# Nanobody edits against a phage tail protein from Actinomycetes

Target, the phage tail protein: MGVFVRIRGWLECDDRQLTQVEEIVQADDADQTYSGGWTFPPRQYNFTNWVFYGAEMRARSVDWFLERLRSVARIPASDDDGDLITGLFFVSHEVDGMSEWQVRDGTVMIQAASQEYQFLDE

Starting nanobody binder, numbered sequentially along its chain: EVQLVESGGGVVQPGGSLRLSCAASGFELNTLFMYWYRQAAGIERELIASILFGSLSEYVDSVKGRFTISRDNSENTMYLQMNSLRAEDTGLYYCARGEGMQDYGIESVNRDDLYWGQGTLVTVSS

Folding the sequences together gives this model.
């Protein structure tokens, strides 16, 4: 029987990075339904691009999602400022509980979510 | 108080199998990175396997296909099933828990951020 994981979060990036994000997160996979959880609101006032995600997926697909995030994290800065993509995701495993996944510093950093966020799974 | 207690080590012939256990207390295994390391005489501890959730596991090449990391949340225990053992698998086996924020991926593990058990000895000899 399947175990499910709920993922909710967002990324922040610039225009050049956004193009690469779209290519990475929408690339073909066997469960293209999970790529449908990405939402790309239009940028407001030429500031940060926001990319949101919300979906539930089978636990076996979380590897696929994580590898997409690792690829996104490795997208280089667009100019000399060195600004890398940032993001925050709460990943709630039906059996194993909630973890916090941070996209920053060119990688995906993971830890158990603070008890302050447990209300999200009530 | 956090504790990790390894068990299941022993003497086994080449080609044999052992199952190691890592019993945890003072915390729950379920959303933390957990690791198995091993240490042969005269060498630094080497990471051999990691797990986060049952489907997020990684192995170094030397043990892929022979070793399986797993856990049982109801017993708060992590396991390492070791099959097709070889003489070079001889060593002291440690379980470890990720402390704080951890990079995902076996190549990215920061050893300075780990909490260690005391180890269990595996000897593969004829």
């Amino acid at each position: 029987m399947g175990v499910f994981v709920r993922i909710r979060g967002w990324l922040e990036c610039d225009d050049r990075q956004l193009t690469q994000v779209e290519e990475i997160v929408q690339a073909d996979d066997a469960d293209q339904t999970y790529s449908g959880g990405w939402t790309f609101p239009p940028r407001q006032y030429n500031f940060t691009n926001w990319v949101f995600y919300g979906a539930e997926m089978r636990a076996r697909s979380v590897d696929w999602f994580l590898e997409r995030l690792r690829s996104v994290a490795r997208i280089p800065a667009s100019d000399d400022d060195g600004d890398l993509i940032t993001g925050l995701f709460f990943v709630s495993h039906e059996v194993d509980g909630m973890s916090e996944w941070q996209v920053r510093d060119g990688t995906v950093m993971i830890q158990a979510a603070s008890q302050e966020y447990q209300f999200l799974d009530e | 108080e956090v504790q990790l207690v390894e068990s299941g080590g022993g003497v086994v012939q080449p080609g044999g199998s052992l199952r190691l256990s890592c019993a945890a207390s003072g915390f729950e295994l379920n959303t933390l990175f957990m690791y198995w390391y091993r240490q042969a005489a005269g060498i630094e501890r080497e990471l051999i396997a990691s797990i986060l959730f049952g489907s997020l596991s990684e192995y170094v090449d030397s043990v892929k296909g022979r070793f399986t990391i797993s856990r049982d949340n109801s017993e708060n225990t992590m396991y390492l099933q070791m099959n097709s053992l070889r003489a070079e698998d001889t060593g002291l086996y440690y379980c470890a828990r990720g402390e704080g924020m951890q990079d995902y991926g076996i190549e990215s593990v920061n050893r300075d951020d780990l909490y260690w058990g005391q180890g269990t000895l595996v000897t593969v000899s004829s």

All structures and outcomes here are a computer model's predictions, not measurements.

## Mutant 1: D103Y

D103Y, in the binder's CDR3, is predicted to strengthen binding greatly over the starting design. The aspartate rests against target M109, whereas the tyrosine lies against target I110 and forms a backbone-to-backbone hydrogen bond with it. The pose shifts: binder N30 and T31 lose contacts with the target loop at D96 and G97, binder F53 reaches target Q111 and A112, and binder E58 gains a salt bridge to target R70. An aromatic ring plausibly suits this hydrophobic stretch of strand better than a charge does. This mutant becomes the incumbent, the design on which further edits are made.

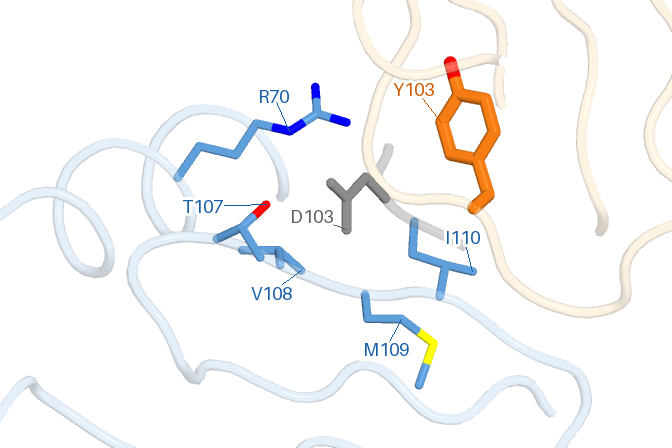
Binder edit D103Y, with the old side chain in gray, the new one in orange, and target R70, T107, V108, M109 and I110 in blue. Only one of the repeated predictions is pictured each time, with dashes for its possible hydrogen bonds; the text follows the consensus of the predictions, so the two can differ.

## Mutant 2: G98S/Q102R/Y103D

The CDR3 combination G98S/Q102R/Y103D scores far below the incumbent. Beforehand, binder G98 has no stable contact, binder Q102 touches target M109 and hydrogen-bonds to target Q111, and binder Y103 pairs with target I110. The mutant cannot be placed reliably, so its contacts are unknown. Restoring the aspartate is a likely cause, although the edits are not separated.

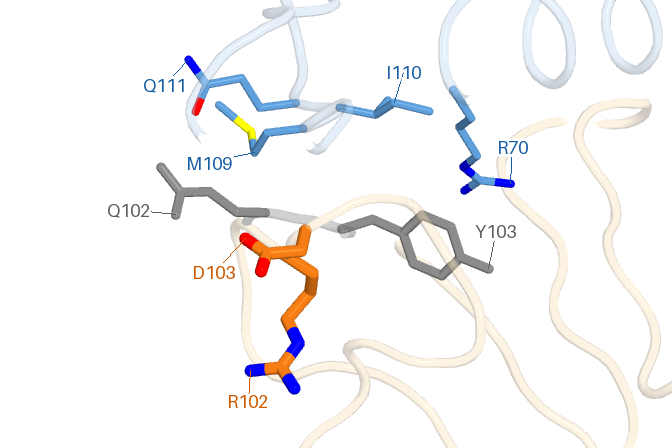
Y103D and Q102R, overlaid on the earlier design's pose, with target R70, M109, I110 and Q111.

## Mutant 3: G105D

G105D is expected to hurt badly. This CDR3 glycine only grazes target R70, and although an aspartate might seem a natural partner for arginine, no dependable pose emerges. The loop may lack room for a side chain here, or need a backbone conformation that glycine adopts most easily.

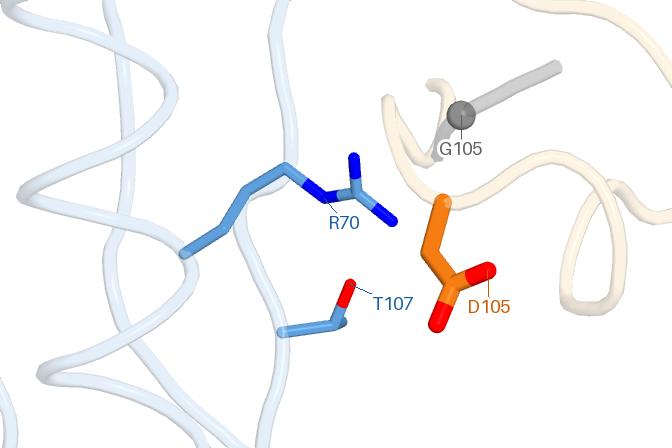
G105D beside target R70 and T107.

## Mutant 4: Q102I

Predicted affinity is lower with Q102I. Isoleucine preserves the binder's contact with target M109, but its side chain cannot replace glutamine's hydrogen bond to target Q111. Extra hydrophobicity apparently does not compensate for losing the flexible, polar side chain.

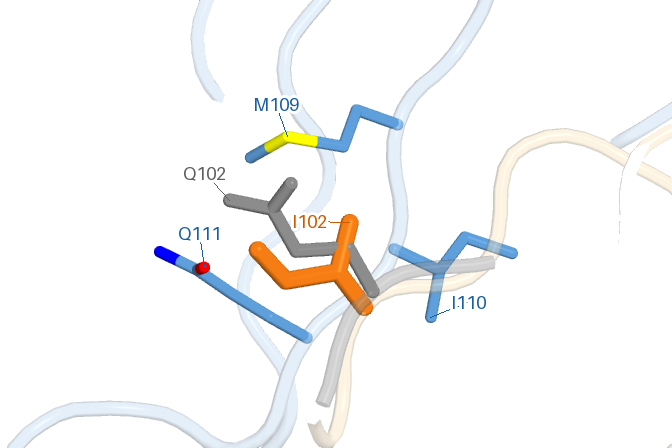
Q102I with target M109, I110 and Q111.

## Mutant 5: F53P

F53P, in CDR2, scores about level with the incumbent. Phenylalanine lies against target S99, Q111 and A112, while proline finds no lasting partner. Binder L52 gains contact with target I110 and binder S55 gains a hydrogen bond to target D96, which may offset the missing ring. The edit is not kept.

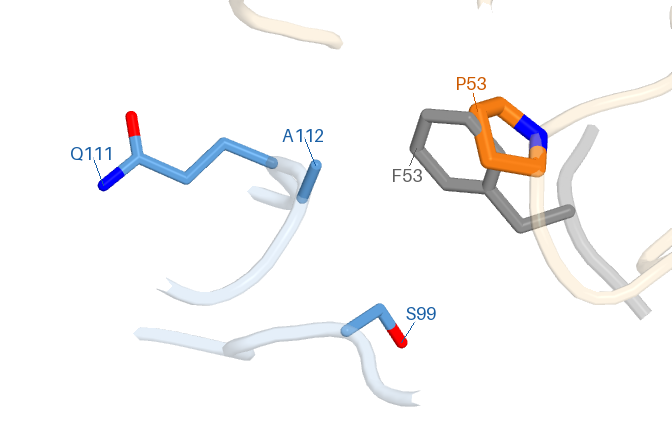
F53P with target S99, Q111 and A112.

## Mutant 6: F33L

F33L, in CDR1, leaves predicted binding essentially unchanged. The phenylalanine just brushes target I110, and leucine makes no consistent contact. Binder L56 also loses its contact with target L66. Neither loss seems to matter much in this design, and the incumbent stays.

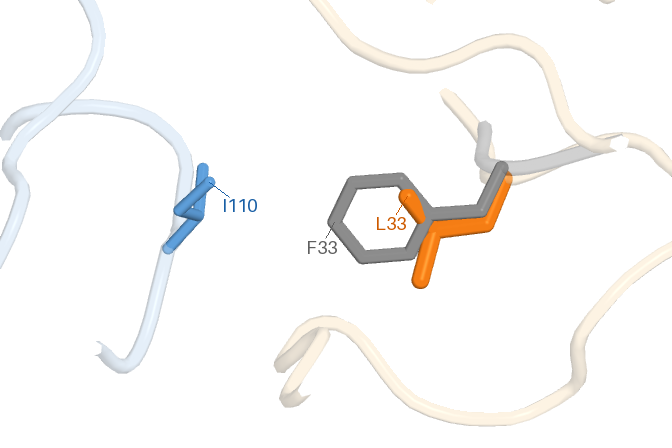
F33L near target I110.

## Mutant 7: Y103V

Y103V is predicted to weaken binding. Valine sits against target T107 and M109, giving up tyrosine's packing and backbone hydrogen bond with target I110. The pose moves, taking binder F53 from target Q111 and A112 back to H93 and D96. Valine has the same backbone groups as tyrosine, so the side chain probably determines how CDR3 aligns with the target strand. Hydrophobicity alone appears insufficient.

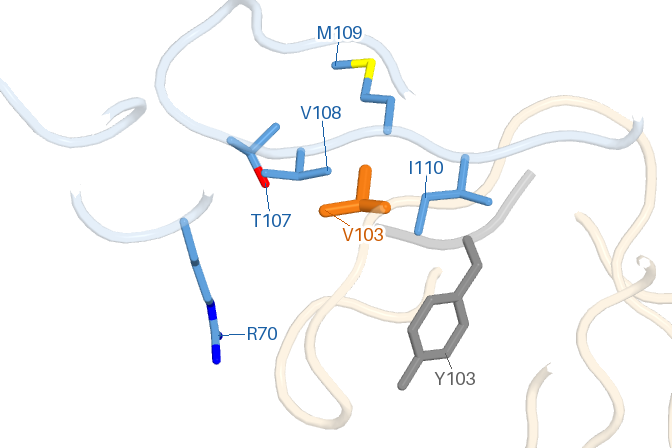
Y103V with target R70 and the strand from T107 to I110.

## Mutant 8: E28T/S55G/M101Q

E28T/S55G/M101Q, with an edit in each CDR, scores above the incumbent. Before and after, binder position 28 has no persistent contact, position 55 skims target D96, and position 101 lightly touches target I110 and Q111. The contacts do not explain the gain, and no single edit can be credited. All three are carried forward in the new incumbent.

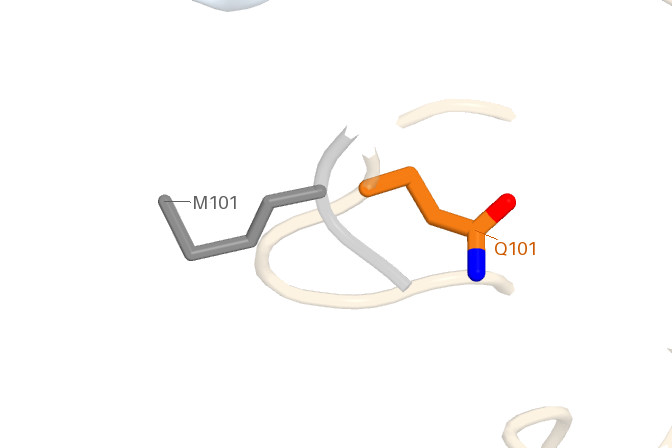
M101Q, with no target residue close enough to be drawn.

## Mutant 9: F53P/S57T/V109I

F53P/S57T/V109I is expected neither to help nor to hurt. At binder position 53, packing against target M98 and S99 gives way to a backbone hydrogen bond to S99 and contact with A112. Binder T57 brushes target D63 where serine had no regular partner, and binder position 109 remains uninvolved.

Nearby, binder N30 gains a hydrogen bond to the backbone of target V95, and binder G54 trades its earlier bond to target D96 for backbone pairing with D96 and G97. These gains may be balanced by losses, as binder L56 leaves target W101 and binder N73 loses its hydrogen bond to target D96. The incumbent stays.

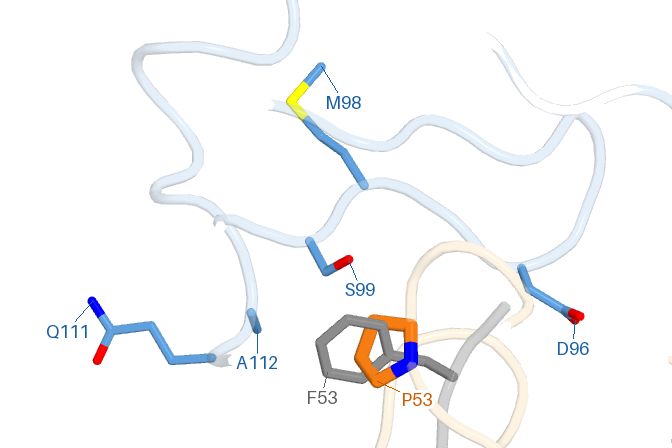
F53P with target D96, M98, S99, Q111 and A112.

## Mutant 10: L56I

With L56I, in CDR2, predicted affinity is about the same. Leucine rests against target D63 and L66, in a helix, and against target W101. Isoleucine keeps these partners and adds target V62. This largely nonpolar patch seems to accept either branching pattern, and leucine is retained.

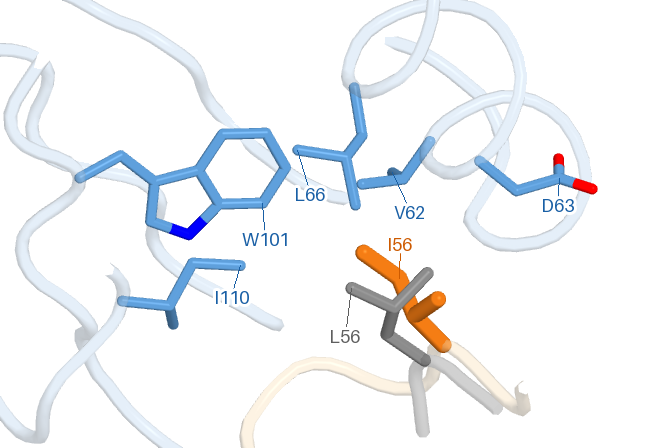
L56I among target V62, D63, L66, W101 and I110.

## Mutant 11: G105D

G105D, now made on the current incumbent, scores far below it. Glycine again makes only glancing contact with target R70, and the aspartate mutant again has no reliable placement. The same result in two backgrounds supports the inference that this part of CDR3 needs glycine's small size or conformational freedom.

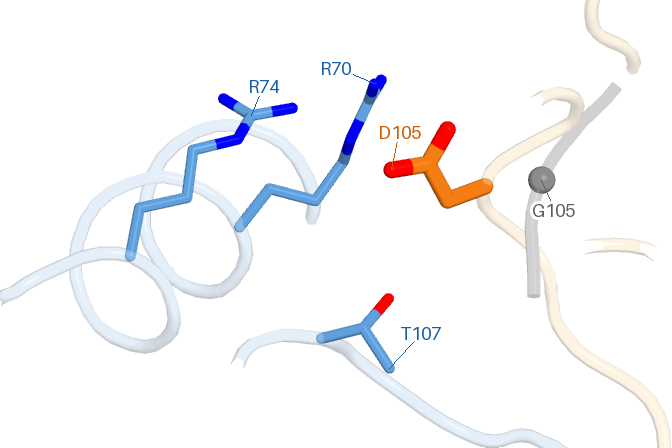
G105D with target R70, R74 and T107.

## Mutant 12: Q102Y

Q102Y is predicted to weaken binding sharply. Tyrosine lies against target M109 and Q111 but lacks glutamine's hydrogen bond to Q111, and binder L56 loses contact with target W101. Isoleucine gives up the same bond at a smaller cost in an earlier background, so the bulky ring may bring an additional penalty.

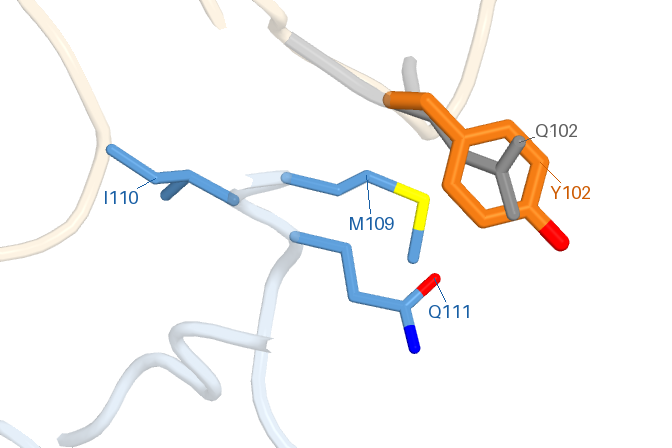
Q102Y beside target M109, I110 and Q111.

## Mutant 13: F53P

F53P, made alone on the current incumbent, is expected to help. Proline replaces phenylalanine's packing against target M98 and S99 with a backbone hydrogen bond to S99 and contact with A112. Binder G54 exchanges its earlier bond to target D96 for backbone pairing with D96 and G97, and binder N30 bonds to the backbone of target V95. Binder L56 loses target W101, and binder Q102 loses its hydrogen bond to target Q111, so that bond is apparently dispensable here.

Proline may shape CDR2 to fit the target loop. Since the edit is neutral in mutant 5, its benefit seems to depend on E28T/S55G/M101Q, perhaps through the nearby glycine, while S57T/V109I appears to mask it in mutant 9. This mutant becomes the incumbent.

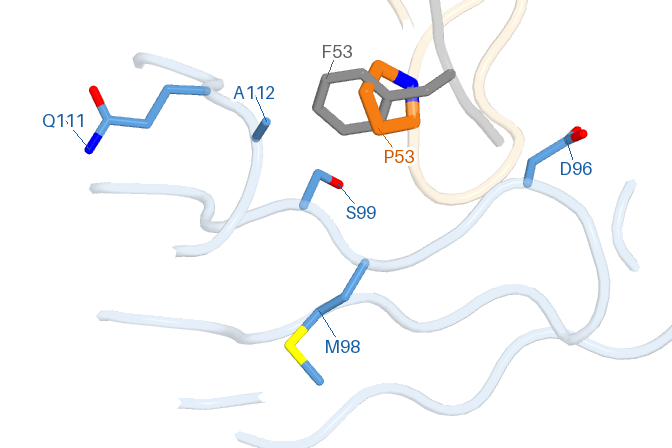
F53P alongside target D96, M98, S99, Q111 and A112.

## Mutant 14: E58D/Y103F/G105Y

Predicted affinity is far lower for E58D/Y103F/G105Y. In the incumbent, binder E58 forms a salt bridge with target R70 while lying near the like-charged target E67, binder Y103 pairs with target I110, and binder G105 grazes R70. The mutant yields no trustworthy pose. Replacing the glycine is a reasonable suspect given G105D, but shortening the acid or removing the tyrosine hydroxyl could also contribute.

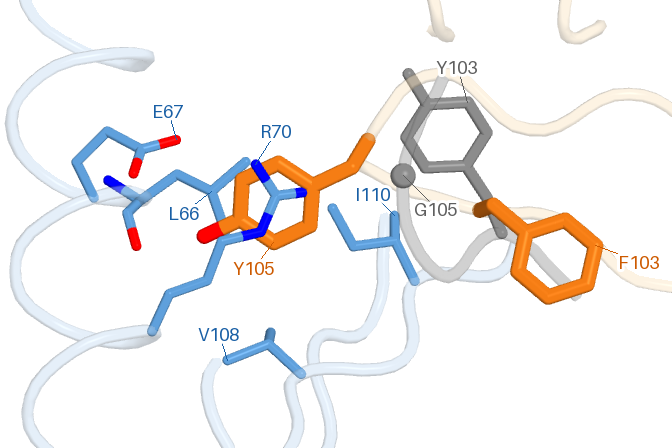
Y103F and G105Y, overlaid on the earlier design's pose, with target L66, E67, R70, V108 and I110.

## Mutant 15: Y104G

Y104G is expected to hurt severely. This CDR3 tyrosine lies across target T107 and M109, and with glycine the binder has no well-defined position. Removing the ring probably both sacrifices packing against the strand and loosens the loop, which now carries consecutive glycines.

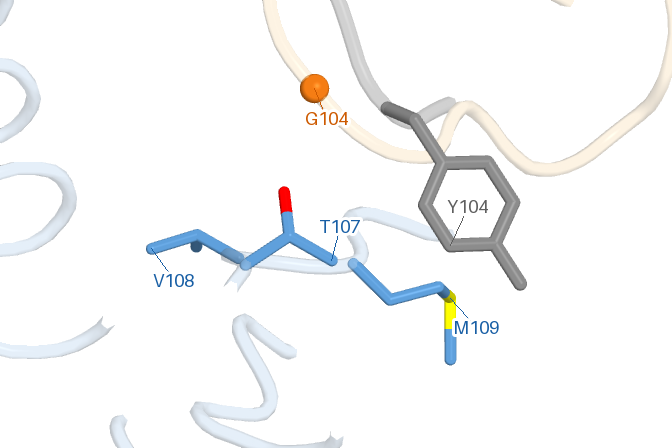
Y104G with target T107, V108 and M109.

## Mutant 16: Y103R

Y103R scores far below the incumbent. Arginine touches target T107 instead of packing and pairing with target I110. The binder shifts, and its T31, P53 and Q101 gain contacts with target A112, Q111 and M109, respectively, while its N30, F33 and L52 lose theirs with target V95, Q111 and I110. Like aspartate and valine, arginine seems unable to hold the alignment that tyrosine supports.

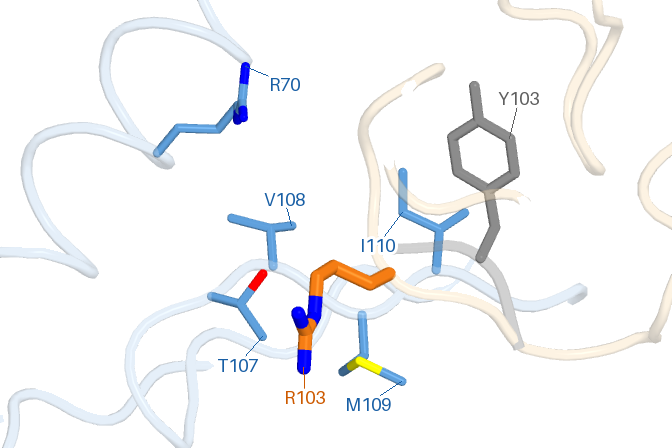
Y103R with target R70 and the strand from T107 to I110.

## Mutant 17: N30Q

N30Q, in CDR1, lowers predicted affinity. Both amides hydrogen-bond to the backbone of target V95, and glutamine also rests against that residue. The contacts do not account for the decline, though ordering a longer side chain may carry a cost.

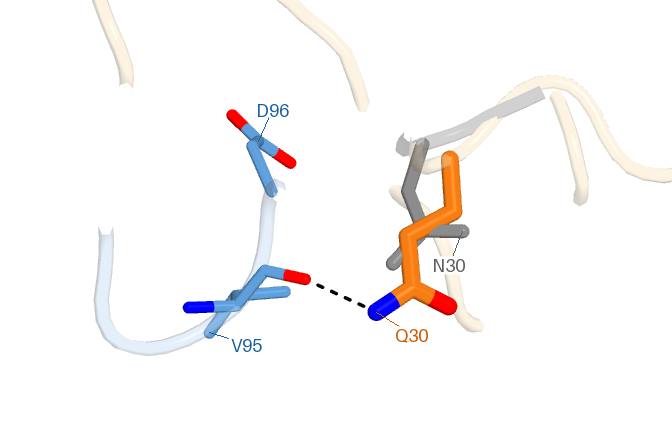
N30Q beside target V95 and D96.

## Mutant 18: L56F/Y103P/Y104R

L56F/Y103P/Y104R is predicted to weaken binding greatly. Before the edits, binder L56 meets target V62, D63 and L66, while the binder's Y103 and Y104 cover target I110, T107 and M109. No credible pose remains afterwards. Proline cannot donate a backbone hydrogen bond, arginine puts a charge in place of a ring, and phenylalanine may crowd the helix, but their effects cannot be told apart.

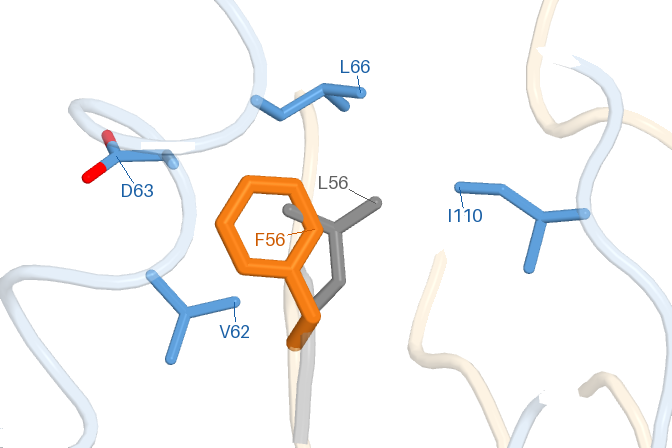
L56F, overlaid on the earlier design's pose, with target V62, D63, L66 and I110.

## The final design and what the predictions favor

The best design overall is mutant 13, which carries E28T/F53P/S55G/M101Q/D103Y. It scores far above the start, and its interface is predicted with moderate confidence.

Final sequence: EVQLVESGGGVVQPGGSLRLSCAASGFTLNTLFMYWYRQAAGIERELIASILPGGLSEYVDSVKGRFTISRDNSENTMYLQMNSLRAEDTGLYYCARGEGQQYYGIESVNRDDLYWGQGTLVTVSS

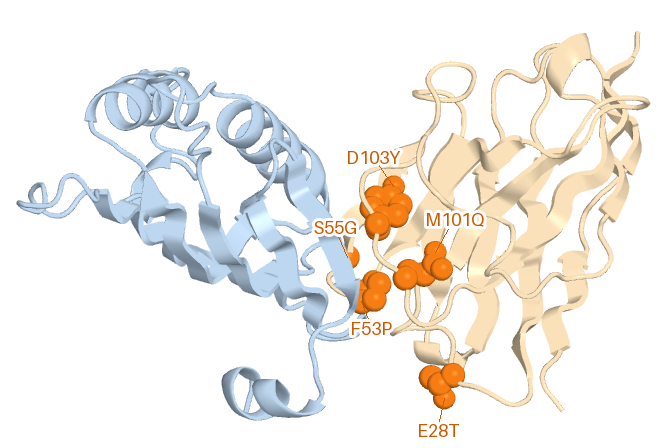
The whole final complex, with the target in pale blue, the binder in pale orange and the side chains that differ from the start as orange spheres.

The predictions favor a binder whose CDR3 lies along the target strand from T107 to Q111. Tyrosine at binder position 103 packs and pairs with target I110, and is preferred to aspartate, valine or arginine. Beside it, the favored binder residues are a slender, polar glutamine at 102, a tyrosine at 104 to cover target T107 and M109, and glycine at 105.

In CDR2, proline at 53 is favored in the presence of E28T/S55G/M101Q, where binder G54 pairs with the backbone of target D96 and G97. Either leucine or isoleucine at binder position 56 suits the target helix. In CDR1, the shorter amide is preferred at 30. Binder F33 and L52 add packing against target I110, and binder E58 and R71 form salt bridges with target R70 and D96, respectively, although no mutant isolates the value of those bridges.

The predictions argue against replacing binder G105 with aspartate, stripping the ring from 104, placing a charge at 103, or putting isoleucine or tyrosine at 102. Across these edits, preserving backbone pairing with the target appears to matter more than simply adding side-chain contacts.